Side-chain swaps in a minibinder modelled against 3-dehydroquinate dehydratase

The starting design is a 69-residue minibinder that lays two helices against a largely helical patch of its target, 3-dehydroquinate dehydratase. All structures here are computer models, and every binding outcome is a prediction drawn from them, not a measurement.

Target sequence: MPSTIFVLNGPNLNALGKREPGIYGGKTLADIEAMCKEEAKLLGFDVDFRQSNHEGTLVDWLHEAGEKAVGIAINPAAYGHTSIAMHDAIRAITVPVVELHLSNIHAREEFRHKSMIAPAVKGVICGFGAQSYILALHALKNLTEKSK

Starting design: SLSEAEQRRLLADAAFTAAQIFSAMEPYTDEELLNKLVAFQKRLWPDDGFSDKLVEDSVQAGFDRFKNQ

In silico complex, binder last:
């Protein structure tokens, strides 16, 4: 059975692409899910793709992924900048976590420049739109491949 | 939509990141890595209308940055 990657998505990403095209190219979250599942198949992973506007749900899902998954790609959206709870959940689990963002958060408002979860994750990929997800899956392939 | 300069930067930055990821997994010759990066970028951006030349030139720029770091 192929190993599972959880792809977790924070608040407001359920609205992605439902209005005019923006810097993200107009893709919906469902489009991104399909892209992730297609690429993961090439990499030999199953994908469990989820979105929530609720911080506590994302915390619970991080813990669930710690039990069920080999790695996590997370677009934490706004909670990435604020959530000590998610930071602590990531430190409490043993699977590698890669943080990602559609936009370059360092080119946005000052309050988005700091990621509360970045010190706890293995790496951060930002600024490539939907392709940030695909790059994160490849990083997780590297991080989860057996060491010698 | 993105200007040509913004498109080149986006593709080069993505290629630079992909090169770091791929080279950490296994050794490639320069030719093998360039070919892998071009194929990867064409698969990642199929709906964005990027010409083959734009992709190839931008991948080369990202690869050169990777080799010079």
């Amino acid at each position: 059975m192929p190993s599972t990657i959880f792809v977790l998505n924070g608040p407001n990403l359920n609205a992605l692409g439902k209005r005019e095209p923006g810097i993200y190219g107009g893709k919906t979250l469902a489009d991104i899910e399909a892209m992730c599942k297609e690429e993961a198949k090439l990499l030999g992973f199953d994908v469990d793709f989820r979105q929530s506007n609720h911080e506590g749900t994302l915390v619970d899902w991080l813990h669930e992924a710690g039990e069920k998954a080999v790695g996590i790609a997370i677009n934490p959206a706004a909670y990435g900048h604020t959530s000590i709870a998610m930071h602590d959940a990531i430190r409490a689990i043993t699977v590698p976590v890669v943080e990602l963002h559609l936009s370059n958060i360092h080119a946005r408002e000052e309050f988005r420049h700091k990621s509360m979860i970045a010190p706890a994750v293995k790496g951060v990929i930002c600024g490539f739109g939907a392709q940030s997800y695909i790059l994160a899956l490849h990083a997780l392939k590297n991080l989860t491949e057996k060491s010698k | 939509s993105l200007s040509e300069a913004e498109q080149r930067r986006l593709l080069a930055d993505a290629a630079f990141t992909a090169a770091q990821i791929f080279s950490a997994m296994e050794p490639y010759t320069d030719e093998e890595l360039l070919n892998k990066l071009v194929a990867f970028q064409k698969r990642l951006w199929p709906d964005d209308g990027f010409s083959d030349k734009l992709v190839e030139d931008s991948v080369q720029a990202g690869f050169d940055r990777f080799k010079n770091q």

On the binder's first helix, Leu10, Asp13 and Ala14 surround Phe128, a loop residue of the target, while Ile21, Phe22 and Met25 follow the target helix from Leu135 to Asn142. On the second, Phe40, Leu44 and Trp45 together cover target Gln131, Ile134, Leu135 and His138, and Arg43 pairs with target Glu39. Each variant is built from, and compared with, the best design so far.

Variant 1 combines M25V and W45I. Binder Met25 rests against target Lys141 and Asn142, and Trp45 against target Gln131. Predicted affinity is lower, and the binder has no reliable placement. Both new side chains are shorter and branch near the backbone, so lost reach or poorer helix formation could be responsible at either position.

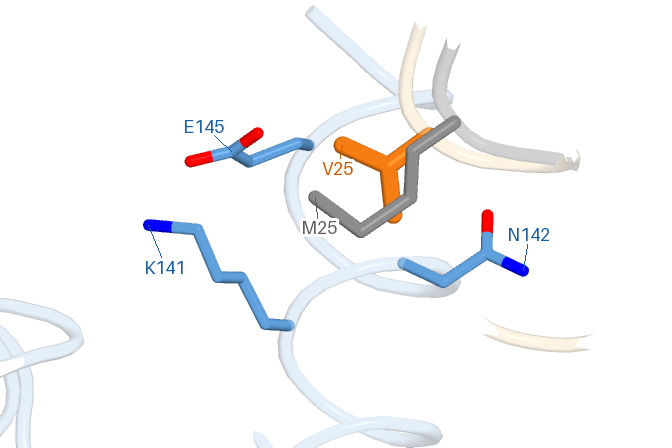
M25V beside target Lys141, Asn142 and Glu145, with the old side chain in gray, the new one in orange and target residues in blue. These views use one predicted model apiece and draw its polar contacts as dashes; the description keeps to bonds found in a majority of the models.

Variant 2 carries A18E, at a first-helix alanine that only grazes target Leu135. The modelled interaction gets weaker, with no dependable binding position. A larger, charged side chain probably fits poorly beside this nonpolar leucine.

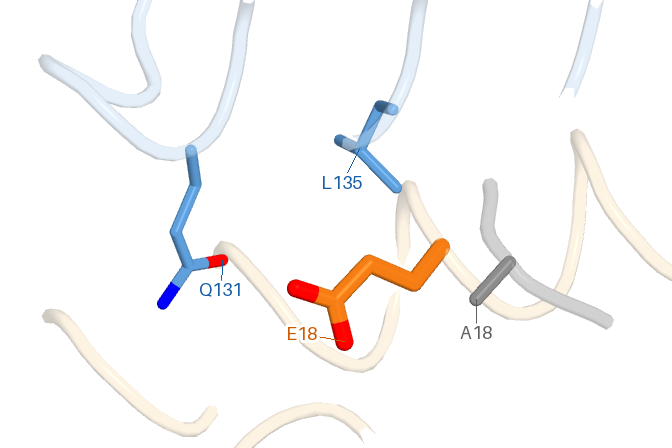
A18E with target Gln131 and Leu135.

In variant 3, F40T replaces the ring that lies across target Ile134, Leu135 and His138. The swap is expected to reduce affinity, and the docking becomes uncertain. Threonine is likely too small and polar to cover the same surface.

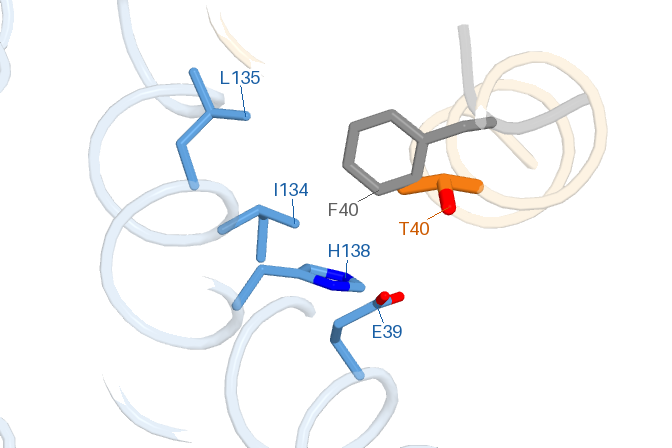
F40T with target Glu39, Ile134, Leu135 and His138.

Variant 4 makes F22S, where the binder's phenylalanine leans on target His138. This is predicted to destabilize the complex, and no convincing arrangement emerges. The result suggests that the histidine needs a broad partner, which serine cannot provide.

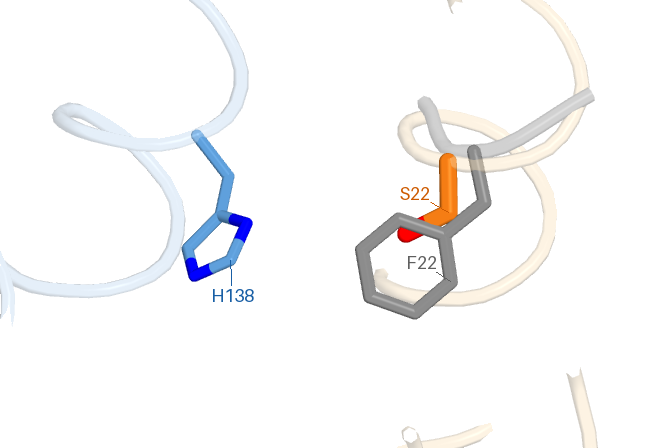
F22S with target His138.

Variant 5 pairs F22D with L44S. Besides Phe22 on target His138, this alters Leu44, which contacts target Gln131 and Ile134 and shares a backbone hydrogen bond with Gln131. Predicted affinity falls, and the binder's position is unresolved. Both swaps remove nonpolar bulk, but losing the ring may suffice, as in variant 4.

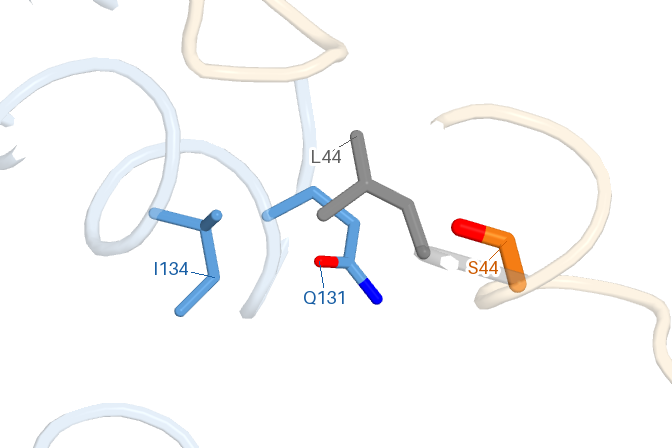
L44S with target Gln131 and Ile134, the variant overlaid on the earlier design's pose.

Variant 6 introduces L10N and D13N at two binder residues flanking target Phe128. The modelled interaction weakens and yields no trustworthy geometry. Asparagine is a poorer partner than leucine for an aromatic ring, although the loss of the aspartate's charge could also contribute.

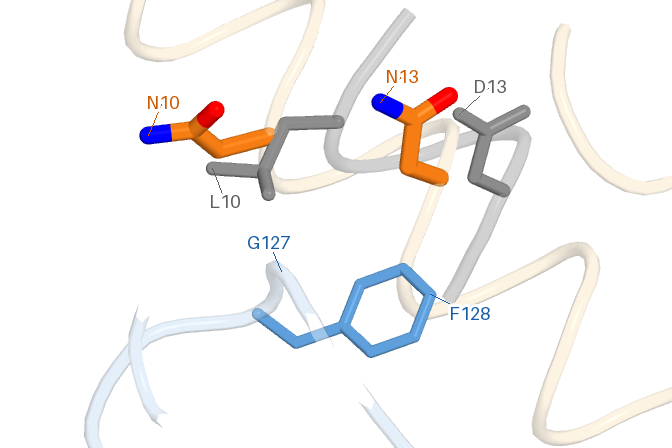
L10N and D13N with target Gly127 and Phe128.

Variant 7 joins D13E, beside target Phe128, to A18Y, at the alanine just touching target Leu135. Lower affinity is predicted, again without a settled placement. Read with variant 2, this hints that position 18 has little spare room, though D13E may share the blame.

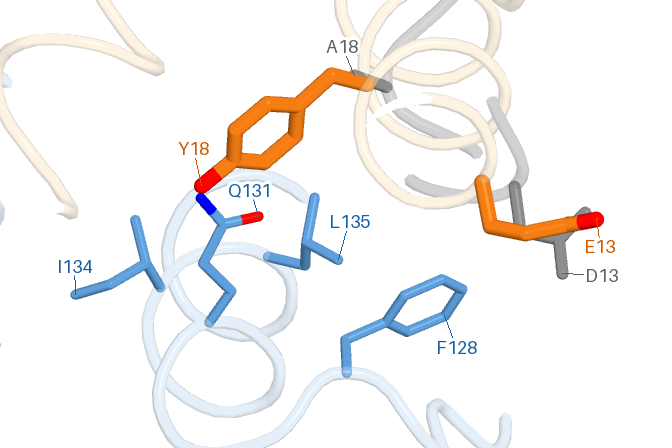
A18Y and D13E with target Phe128, Gln131, Ile134 and Leu135.

Variant 8 carries M25Q and D48E. Binder Met25 touches target Lys141 and Asn142, whereas Asp48 has no consistent partner. Predicted affinity is higher, and both swaps enter the best design so far. Gln25 lies against Asn142, Glu48 brushes target Lys27, and binder Thr17 now meets target Phe128. Glutamine may suit this polar edge by offering an amide with a reach similar to methionine's, but the two swaps cannot be credited separately.

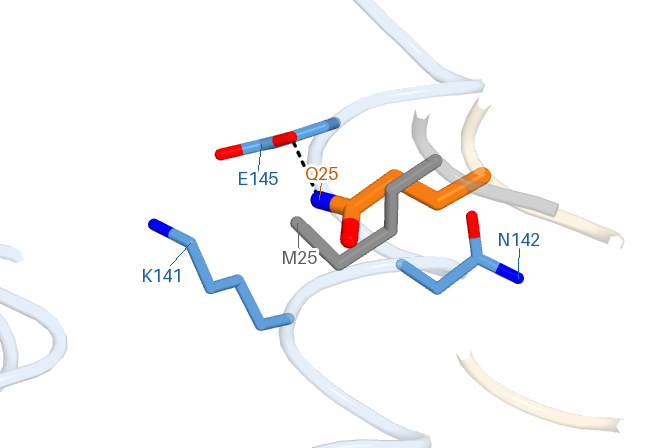
M25Q with target Lys141, Asn142 and Glu145.

Variant 9 combines F22H, at the ring on target His138, with A24F, at an alanine linked to target Lys146 by a backbone hydrogen bond. The pair is expected to reduce affinity, and the model cannot place the binder with confidence. The smaller, more polar histidine may be an inadequate substitute, or a bulky ring may be unwelcome at position 24.

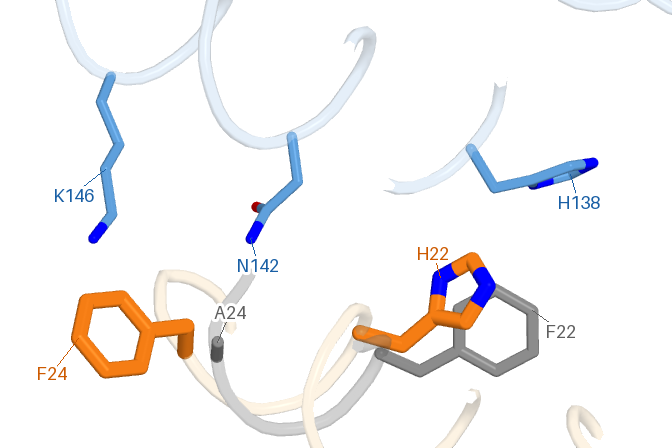
F22H and A24F with target His138, Asn142 and Lys146.

Variant 10 makes the single swap L44I, at the leucine on target Gln131 and Ile134. Predicted affinity is essentially unchanged, and the swap is not retained. Ile44 touches both residues but lacks the backbone hydrogen bond, which therefore seems dispensable.

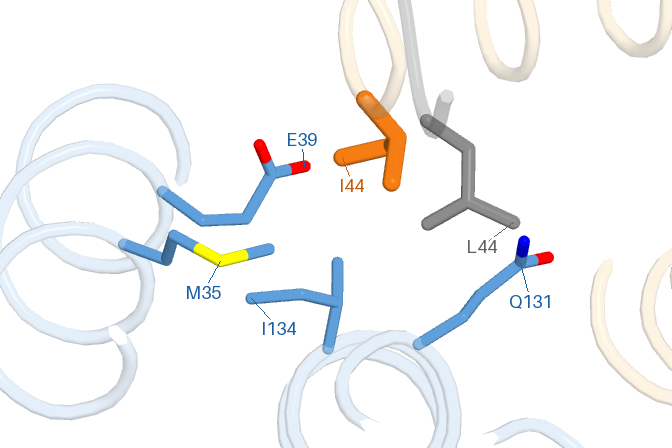
L44I with target Met35, Glu39, Gln131 and Ile134.

Variant 11 contains I21M and D47N. Binder Ile21 nestles among target Leu135, His138 and Ala139, and Asp47 forms a salt bridge with target Lys27. The complex is predicted to be less stable, and its arrangement is uncertain. Flexible methionine may fill the site less snugly than isoleucine, while asparagine removes the charge pairing; either could matter.

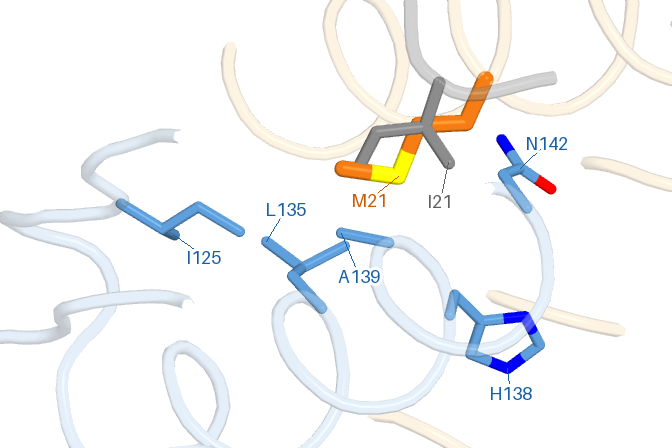
I21M with target Ile125, Leu135, His138, Ala139 and Asn142.

Variant 12 brings together L44E and E48K, changing the leucine on target Gln131 and Ile134 and the glutamate that skims target Lys27. The modelled interaction is about as strong as before, and neither swap is kept. Glu44 still touches both neighbours but sits near the like charge of target Glu39. Lys48 rests on target Ile23 and hydrogen-bonds to its backbone. Elsewhere, binder Gln25 gains a hydrogen bond to target His138, and Phe40 trades contact with His138 for Gln131. Gains and penalties may cancel.

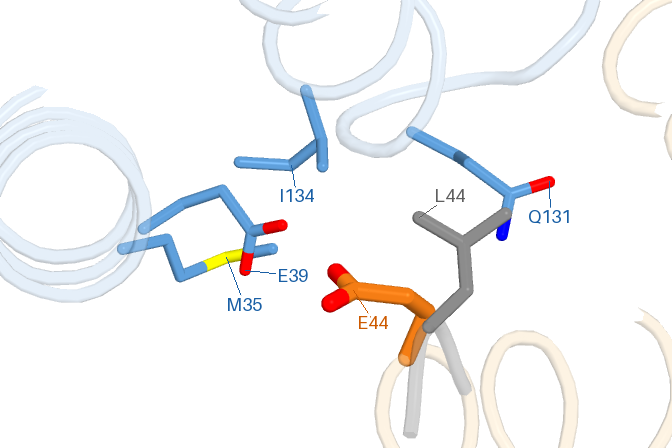
L44E with target Met35, Glu39, Gln131 and Ile134.

Variant 13 carries A24E and Q41I. Binder Ala24 has the backbone hydrogen bond to target Lys146, and Gln41 has no regular target contact. Predicted affinity is much higher, making this the best design so far. Yet Glu24 only grazes target Asn142, Ile41 stays off the target, and the salt bridge from binder Asp47 to target Lys27 disappears. The contacts do not explain the gain. Attraction between Glu24 and nearby target lysines, or firmer packing within the binder around Ile41, are possibilities.

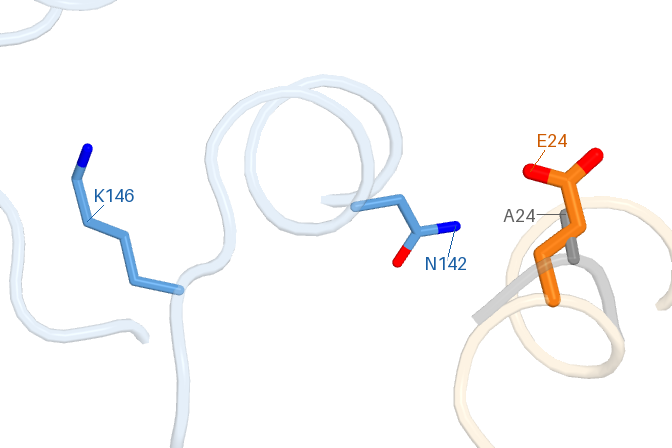
A24E with target Asn142 and Lys146.

Variant 14 makes P46K, at a second-helix proline with no lasting target contact. The swap is expected to enhance affinity and is carried forward. Lys46 has no lasting contact either, so the effect is presumably indirect: replacing proline may let the backbone settle more favorably next to Leu44 and Trp45.

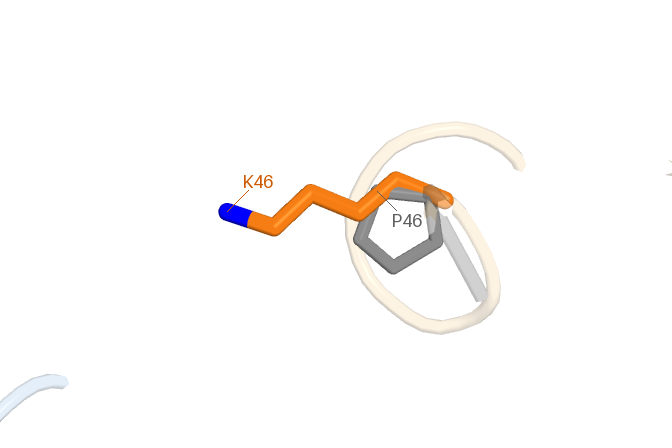
P46K, with no target residue near enough to be drawn.

Variant 15 pairs D13S, beside target Phe128, with F22E, on target His138. The modelled interaction gets much weaker. Ser13 still touches Phe128, whereas Glu22 makes only glancing contact with His138 and target Asn142. Loss of the ring is the likelier cause, in line with the other swaps at position 22, although it is not isolated here.

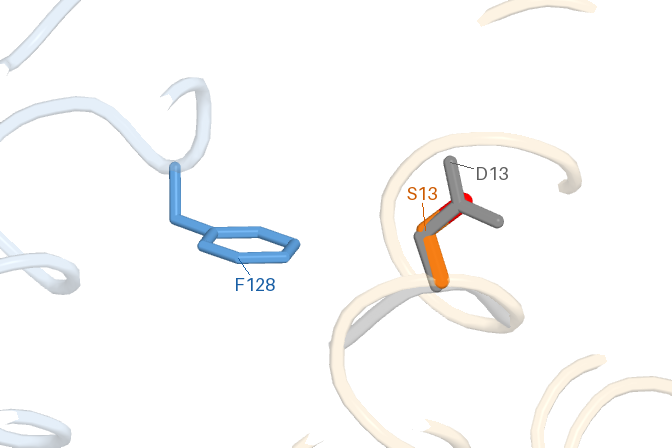
D13S with target Phe128.

Variant 16 carries L44Q, again at the leucine on target Gln131 and Ile134. Predicted affinity is lower. Gln44 nevertheless keeps the leucine's contacts and adds a hydrogen bond to target Glu39, while binder Phe40 gains contact with Ile134. The contacts do not account for the loss. Covering a polar group may carry a cost, one that the accompanying swap could have offset for glutamate in variant 12.

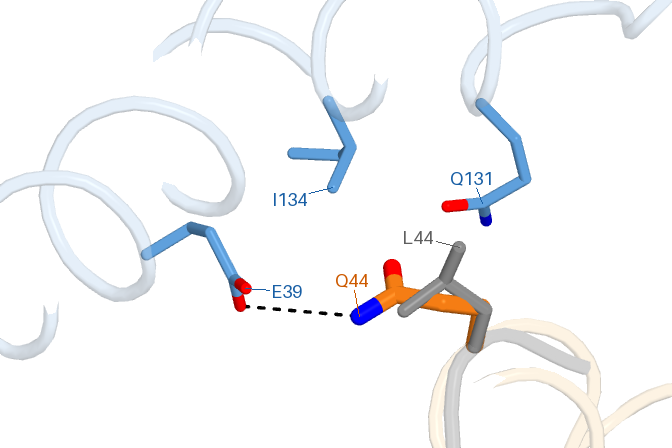
L44Q with target Glu39, Gln131 and Ile134.

Variant 17 combines D13F, next to target Phe128, with R43H, at the arginine paired with target Glu39. These swaps are predicted to destabilize the complex severely. Phe13 lies against Phe128, and His43 makes a hydrogen bond to Glu39 in place of the salt bridge. Shorter, mostly neutral histidine probably complements the glutamate poorly, though the added bulk at position 13 may also hurt.

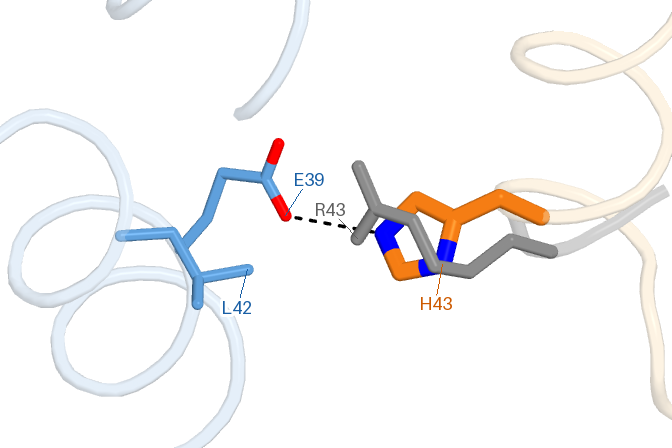
R43H with target Glu39 and Leu42.

The best design overall is variant 14, which carries A24E, M25Q, Q41I, P46K and D48E. Its predicted affinity is far higher than that of the starting design, and its interface is modelled with confidence.

Final design: SLSEAEQRRLLADAAFTAAQIFSEQEPYTDEELLNKLVAFIKRLWKDEGFSDKLVEDSVQAGFDRFKNQ

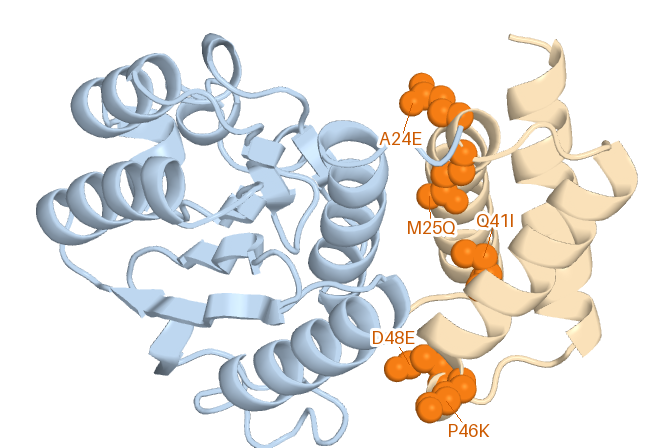
The final complex, with the target in pale blue, the binder in pale orange and side chains that differ from the start as orange spheres.

Against this target, the predictions favor a conserved nonpolar centre: binder Phe22 on target His138, Phe40 on Leu135 and His138, and Ile21 on His138 and Ala139, with a small alanine at position 18. Leucine or isoleucine at 44 suits target Gln131 and Ile134, with Trp45 alongside on Gln131. Binder Leu10, Asp13, Ala14 and Thr17 enclose target Phe128. At the edges, the models favor a long, positive Arg43 opposite target Glu39 and accommodate Gln25, which hydrogen-bonds to target Asn142 in the final design. The support for residues 10, 13, 21, 25, 43 and 45 comes only from paired swaps and is less certain.

The predictions argue against small or polar replacements for Phe22 and Phe40, bulk or charge at position 18, and glutamine at 44 despite its extra hydrogen bond. They favor lysine over proline at 46 and the pairing of Glu24 with Ile41, so positions with little or no target contact also deserve attention.